The surface this binder covers is an exposed strand and a neighbouring patch of strand and loop residues on a DUF7493 domain-containing protein from unclassified Candidatus Bathyarchaeota. The binder is a 76-residue minibinder. All structures and outcomes here are computed, and none is confirmed by experiment.

Target sequence: MERFSTNTAKSLIGRNVNLHLKDGSVIVNVMLAEIKKDEFRRKSFIKCLPYEKENTLKIPLKNIAWAELLNLDLIPASG

Starting design: GVGFFIRVTPQPLPDGNTRLIFRVMRDDQEDPDPNSAEPVQQFLLTVKPSDSPGSIERRADRNLDMAYEVADGLYQ

Folding the sequences together gives this model.
Amino acid sequence: MERFSTNTAKSLIGRNVNLHLKDGSVIVNVMLAEIKKDEFRRKSFIKCLPYEKENTLKIPLKNIAWAELLNLDLIPASG
Amino acid sequence: GVGFFIRVTPQPLPDGNTRLIFRVMRDDQEDPDPNSAEPVQQFLLTVKPSDSPGSIERRADRNLDMAYEVADGLYQ
């Protein structure tokens, strides 16, 4: 059984992904920037940069089922 | 500043088809609830079980382009 964990999220920092949420929805094309723990709420969040803008989106880690890597960002010519 | 993101939600239909709801969402919500948040704009696409993945992807890409245009206009 695979779970989207803090370790999995850390491995994707700096990558653009589609975030597939547990409710079946998808947050499209965001870059994972950091993992932050909200000590007040005792929850972990992923901070993301949507559409490569400087605005940040906070998504509770518990809401994420898995992350889909986009466009093989390691191969610029192979689109 | 306030930013925007795109959320796509599948909605199963009684006839076996699936409605894809492409929502342009504001990113200023701390604990977003997809059922209670009102999108800035939305686009709908209905897909059949018999549709090929490539066909679905092309049609979804068109809706995403429209969603990105809305989001870009709001950043202006």

At the start, the binder's first strand pairs with the target's, with backbone hydrogen bonds from Ile6 to target Val28 and from Val8 to target Val26. Binder Phe5 and Asp27 rest against target Leu57, while the binder's helix lies over target Val28, Tyr51 and Lys53. Each trial makes substitutions in the parent, the best design so far, and is compared with it.

Q: Ala71, on the binder's helix, has no lasting contact with the target. Does Ala71→Leu make the binder stick better?

A: Yes, predicted binding improves. Leu71 rests against target Tyr51, probably because its longer nonpolar side chain reaches a ring that alanine cannot. This variant becomes the parent.

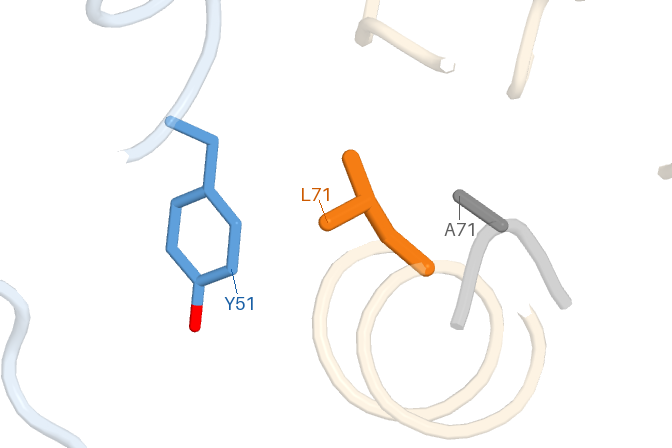
Ala71→Leu beside target Tyr51, with the old side chain gray, the new one orange and the target residue blue. Each close-up shows one of several predicted models, with close polar atoms joined by dashes; the text counts only contacts that most of the models share.

Q: Binder Ile6 lies against target Val28 and shares a backbone hydrogen bond with it. How does Ile6→Leu alter recognition of the target?

A: Predicted recognition is about as good as before. The binder adopts a different pose, however, in which Leu6 has no steady partner, so a similar outcome need not mean a similar interface. The parent keeps Ile6.

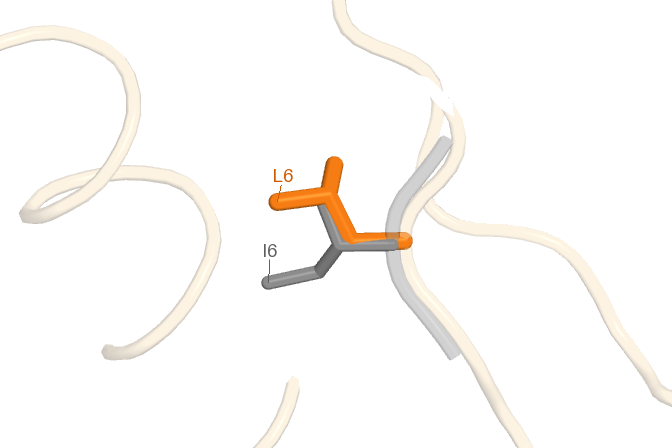
Ile6→Leu, with the old binder laid onto the new pose and no target residue near enough to draw.

Q: Is Ile6→Val, at the same position opposite target Val28, bad news for binding?

A: Yes, very bad news in the prediction. The variant cannot be placed reliably on the target. Valine suits strands but is one carbon shorter than isoleucine, and this parent may depend on that extra reach. Ile6 stays.

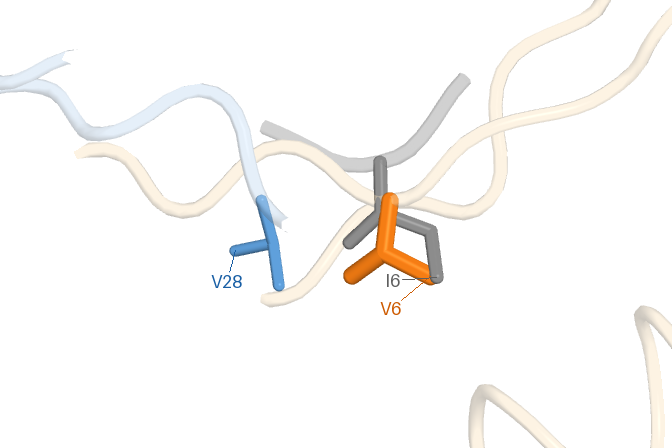
Ile6→Val beside target Val28.

Q: On the binder's first strand, Arg7 touches target Ser25 and Val8 bonds to the backbone of target Val26. Would the Arg7→Ile/Val8→Lys variant outcompete the parent?

A: No, it is predicted to lose by a wide margin. No dependable pose emerges. Exchanging charged and nonpolar side chains at adjacent positions may upset the strand pairing, but neither substitution can be blamed alone, and neither is kept.

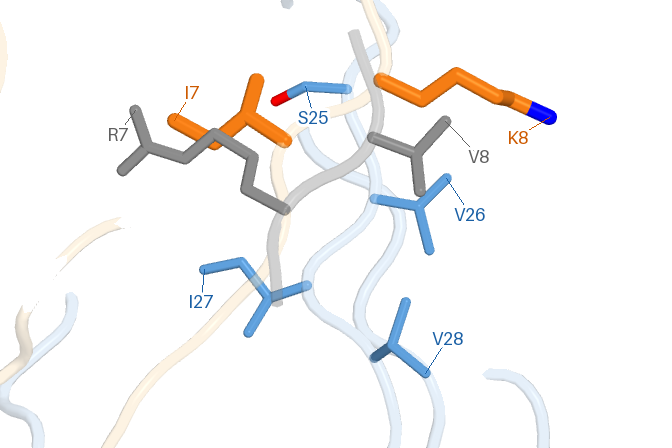
Arg7→Ile/Val8→Lys laid onto the parent's pose, with target Ser25, Val26, Ile27 and Val28.

Q: Binder Phe5 sits against target Ile27, Pro50 and Leu57, and Asp72 on the helix touches and hydrogen-bonds to target Tyr51. Does Phe5→Tyr/Asp72→Asn tighten the binder's hold?

A: No, predicted binding stays roughly level. Tyr5 retains Pro50 and Leu57 but not Ile27, and Asn72 touches Tyr51 without the hydrogen bond. Binder Thr9 exchanges its packing against target Ser25 for a hydrogen bond. Both substitutions largely preserve shape, which may explain the tolerance. The parent is unchanged.

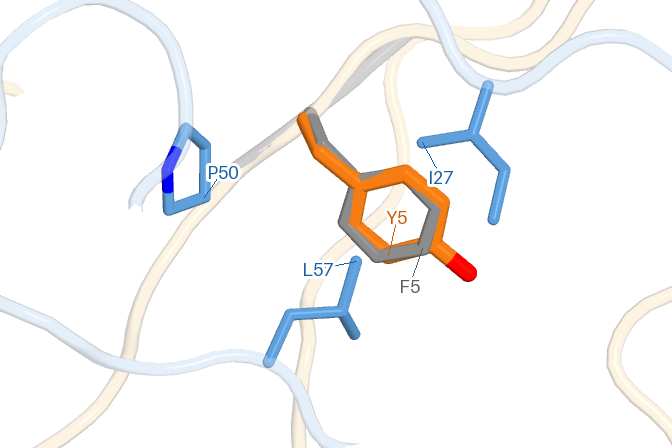
Phe5→Tyr with target Ile27, Pro50 and Leu57.

Q: Binder Val8 pairs with target Val26, while Asp27, on the second strand, only grazes target Asn55, Thr56 and Leu57. How does Val8→His/Asp27→Tyr alter recognition?

A: Recognition is predicted to improve. His8 keeps the backbone bond, and Tyr27 lies against Asn55, Thr56 and Leu57, hydrogen-bonding to the backbone of the first two. Binder Gln29 now meets target Asn55, and binder Pro32 gains packing and a backbone bond with target Lys58. The contacts suggest a useful role for the ring, though this trial does not isolate it. Both substitutions carry forward.

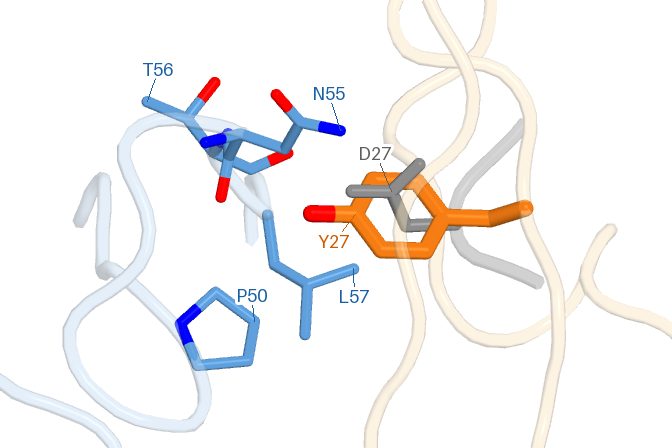
Asp27→Tyr with target Pro50, Asn55, Thr56 and Leu57.

Q: Tyr68, on the binder's helix, hydrogen-bonds to target Asn29 and leans on target Tyr51. Is Tyr68→Glu bad news for binding?

A: Yes, modelled binding is worse. The binder sits differently, and Glu68 finds no lasting partner. In this parent, the aromatic ring may help to seat the helix. Tyr68 stays.

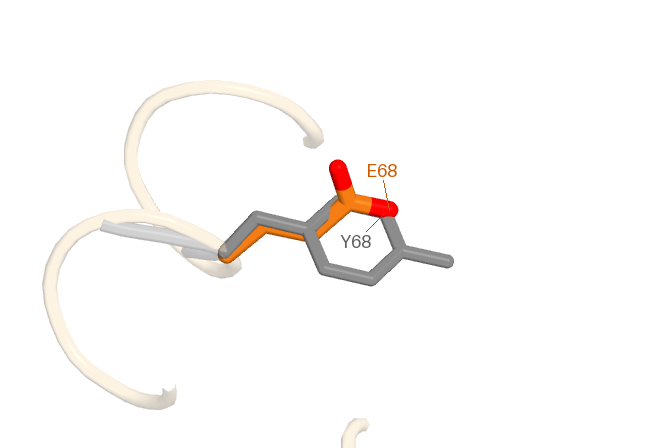
Tyr68→Glu, with the old binder overlaid on the new pose and no target residue close enough to show.

Q: Binder Asp72 now only brushes target Tyr51. Would the Asp72→Ser variant outcompete the parent?

A: No, it is expected to lose heavily. Ser72 makes no steady contact, and the helix loses its links from Tyr68 to target Asn29, Leu71 to target Tyr51 and Tyr75 to target Lys53, although binder His8 gains packing against target Val26. Asp72 may help position the helix, but its own faint contact does not explain so large an effect. It is retained.

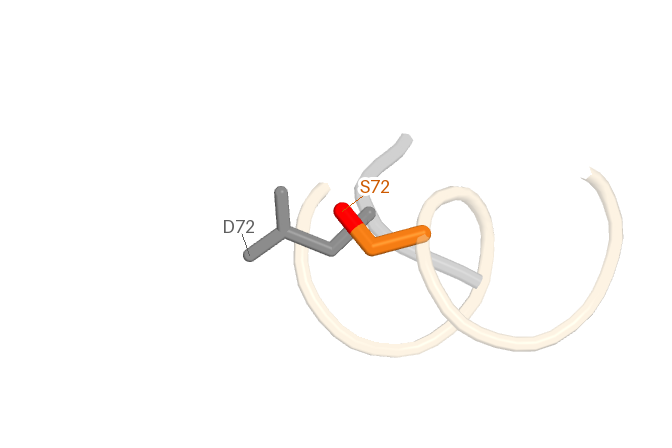
Asp72→Ser, with the old binder laid onto the new pose and no target residue within drawing range.

Q: Binder Ile6 pairs with and touches target Val28, and Pro10, further along the strand, skims target Gly24 and Ser25. Does Ile6→Val/Pro10→Asp make the binder stick better?

A: No, predicted binding is far worse. There is no trustworthy pose to inspect. Val6 alone has the same effect on an earlier parent, so it may be sufficient here, and the role of Asp10 is unresolved. Both are discarded.

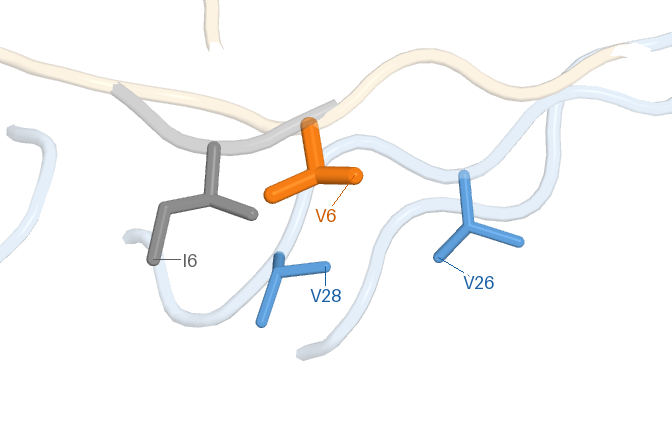
Ile6→Val, with the variant laid onto the parent's pose beside target Val26 and Val28.

Q: How does Asp72→Tyr, replacing the helix residue that lightly touches target Tyr51, alter recognition?

A: Predicted recognition worsens greatly. Tyr72 reaches target Lys53 and the pose shifts, bringing binder His8 against target Val26 and Val28, and binder Phe22 against Val28. Meanwhile, binder Arg7 loses its salt bridge to target Asp23 and its hydrogen bond to target Ser25, and binder Tyr27 loses its bond to target Asn55. The bulky ring seems to gain contact at the expense of the overall fit. Asp72 stays.

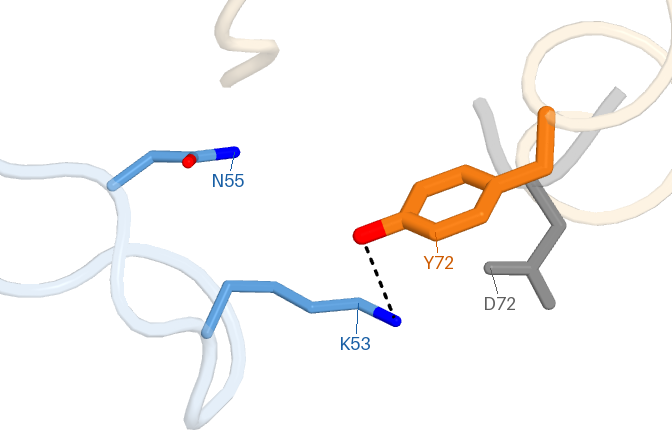
Asp72→Tyr near target Lys53 and Asn55, with the old binder laid onto the new pose.

Q: Binder Arg7 forms a salt bridge with target Asp23 and both touches and hydrogen-bonds to target Ser25. Is Arg7→Ser bad news for binding?

A: No, the prediction is neither good nor bad news. Ser7 has no stable contact and the binder takes another pose, so the result says little about the salt bridge's value in the original one. The parent keeps Arg7.

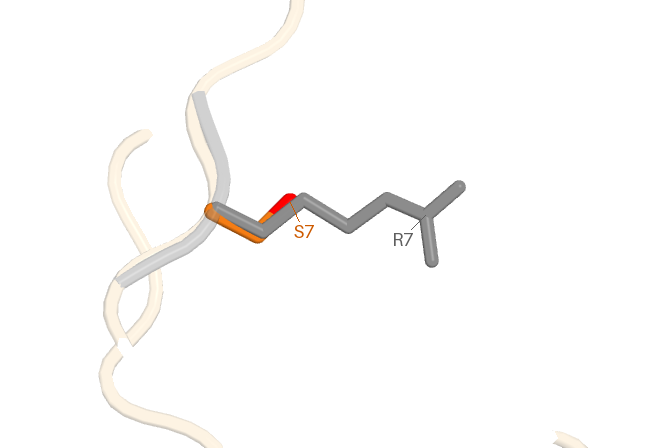
Arg7→Ser, with the old binder superimposed on the new pose and no target residue near enough to draw.

Q: Binder Tyr27 covers target Asn55, Thr56 and Leu57, with hydrogen bonds to the backbone of the first two. Would the Tyr27→Phe variant outcompete the parent?

A: Yes, it is predicted to. Phe27 gives up the hydrogen bonds, keeps the packing and also reaches target Pro50. The ring is probably what counts here, since a hydroxyl must shed water to enter an interface and its new bonds may not repay that cost. This variant becomes the parent.

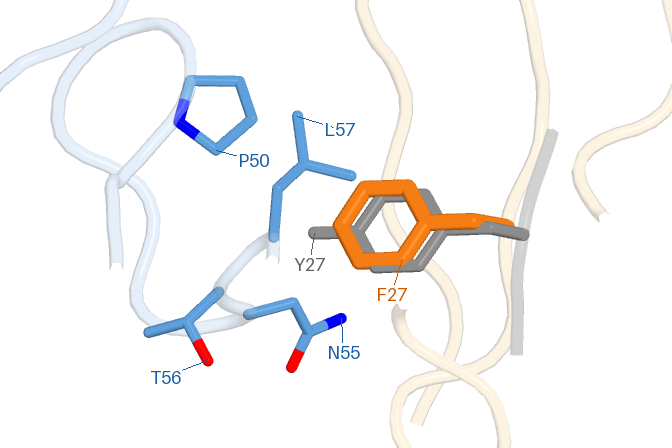
Tyr27→Phe with target Pro50, Asn55, Thr56 and Leu57.

Q: Binder Phe5 nestles against target Ile27, Pro50 and Leu57. Does Phe5→Leu make the binder stick better?

A: No, computed binding is much worse. The pose changes and Leu5 holds no steady contact. Leucine is also nonpolar, so this patch appears to need the size or flat face of a ring, which fits the earlier tolerance of tyrosine. Phe5 stays.

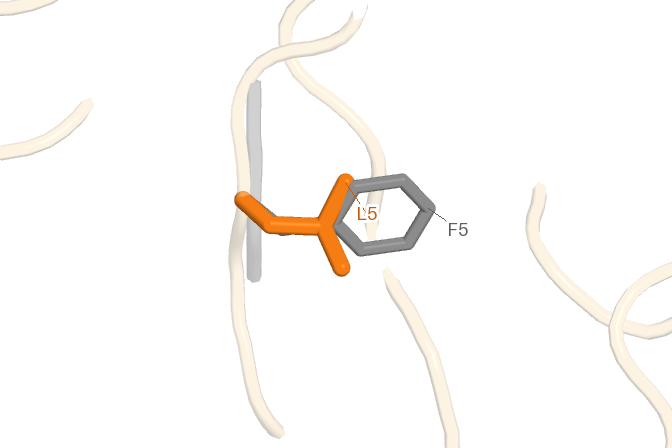
Phe5→Leu, with the old binder laid onto the new pose and no target residue close enough to show.

Q: Binder Phe5 has those same partners, and binder Thr9 rests on target Ser25. How does Phe5→Leu/Thr9→Ser alter recognition?

A: Modelled recognition worsens sharply. The binder again sits differently, with neither new residue steadily engaged. Leu5 alone is enough for a large loss, and Ser9 does not rescue it. The parent is unchanged.

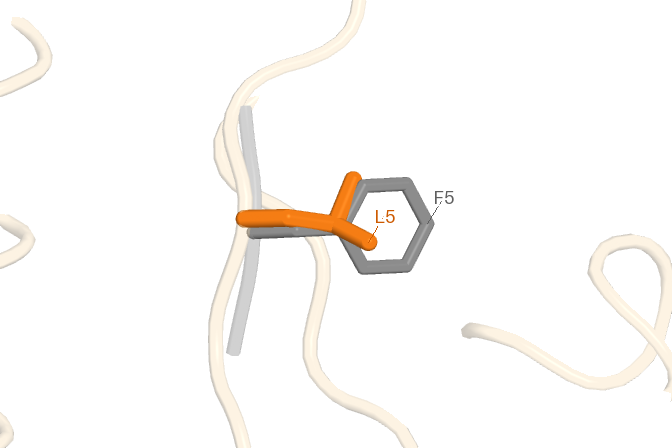
Phe5→Leu in the double variant, with the old binder laid onto the new pose and no target residue within drawing range.

Q: Binder Phe27 spans target Pro50, Asn55, Thr56 and Leu57. Is Phe27→Ala bad news for binding?

A: Yes, predicted binding falls a long way. Ala27 maintains none of those contacts and the pose changes. A methyl group presumably cannot fill the space the ring occupies, which supports a role for Phe27 as an anchor. It is retained.

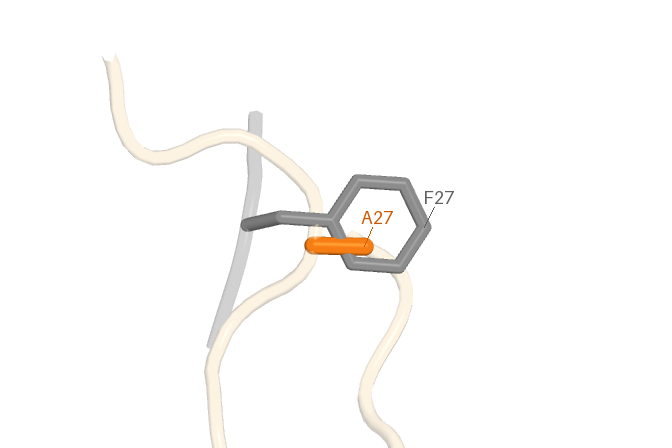
Phe27→Ala, with the old binder overlaid on the new pose and no target residue near enough to draw.

Q: Binder His8 bonds to the backbone of target Val26, and binder Tyr68 lies against target Tyr51. Would the His8→Val/Tyr68→Glu variant outcompete the parent?

A: Yes, the prediction puts it ahead. Val8, the starting residue, keeps the backbone bond, and Glu68 both touches and hydrogen-bonds to Tyr51, while binder Phe27 loses contact with target Pro50. Valine's preference for strands may steady the pairing, and glutamate is a good hydrogen-bond acceptor. Yet Glu68 alone does worse in the earlier parent with His8 and Tyr27, so its effect may depend on context, and neither substitution earns sole credit. Both carry forward.

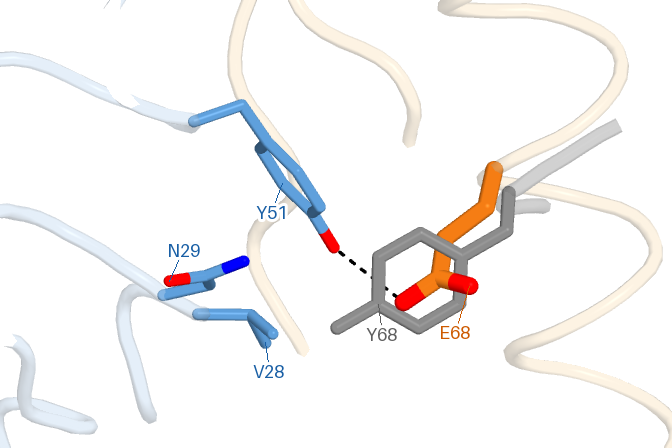
Tyr68→Glu with target Val28, Asn29 and Tyr51.

Q: Gly1, in the binder's opening loop, grazes target Asn55, while binder Ile6 pairs with target Val28 and touches both it and Tyr51. Does Gly1→Asn/Ile6→Val make the binder stick better?

A: No, predicted binding stays about where it is. Both new residues keep the old contacts. On the helix, Leu71 gains packing and Asp72 a salt bridge with target Lys53, while Glu68 loses its hydrogen bond to target Tyr51. Val6 is tolerated here despite its earlier results, perhaps because the rest of the interface now holds the pose better, though a contribution from Asn1 cannot be excluded. Neither is kept.

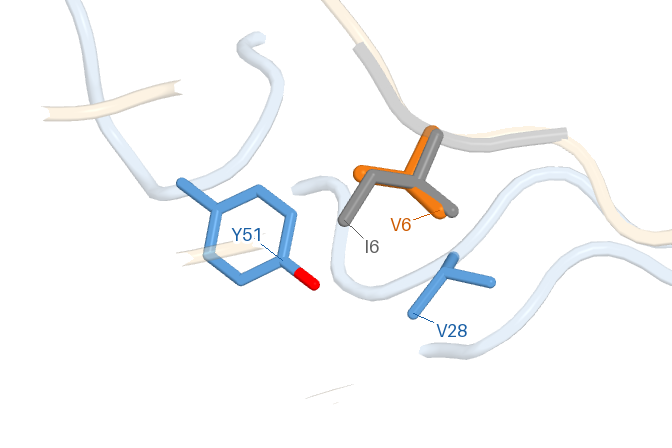
Ile6→Val with target Val28 and Tyr51.

The best design overall is the parent produced by His8→Val/Tyr68→Glu. It differs from the start by Asp27→Phe/Tyr68→Glu/Ala71→Leu and is predicted to bind far better, with a confidently modelled interface.

Final design: GVGFFIRVTPQPLPDGNTRLIFRVMRFDQEDPDPNSAEPVQQFLLTVKPSDSPGSIERRADRNLDMAEEVLDGLYQ

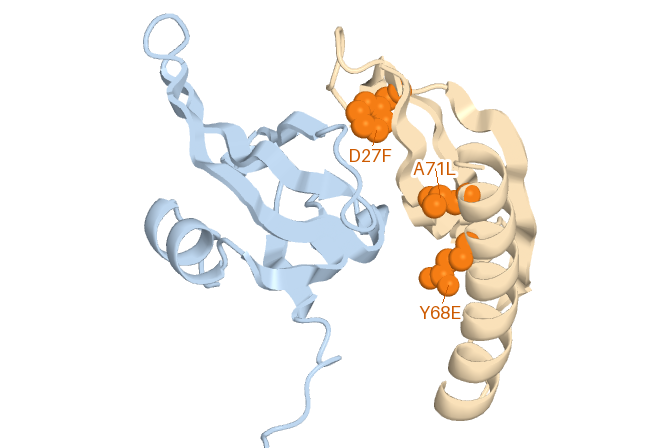
The whole final complex, with the target pale blue, the binder pale orange and the side chains that differ from the start as orange spheres.

Against this target, the predictions favor a binder strand that pairs with target Val26 and Val28 through positions 8 and 6. Isoleucine is the safest choice at 6, while valine and histidine both preserve the pairing at 8. Binder Arg7 adds polar links to target Asp23 and Ser25, although serine does about as well in another pose.

They also favor aromatic rings at binder positions 5 and 27, around target Leu57, with phenylalanine preferred to tyrosine at 27. The binder loop carrying Gln29, Pro32 and Pro34 extends this contact along target Asn55 to Ile59. On the helix, the favored arrangement sets Leu71 against target Tyr51, joined by Glu68 when Val8 and Phe27 are present, and keeps aspartate, or possibly asparagine, at 72.

The predictions argue against leucine at binder position 5, alanine at 27, serine or tyrosine at 72, and Ile7 combined with Lys8. Valine at 6 and glutamate at 68 call for caution, because their predicted outcomes change with the rest of the binder.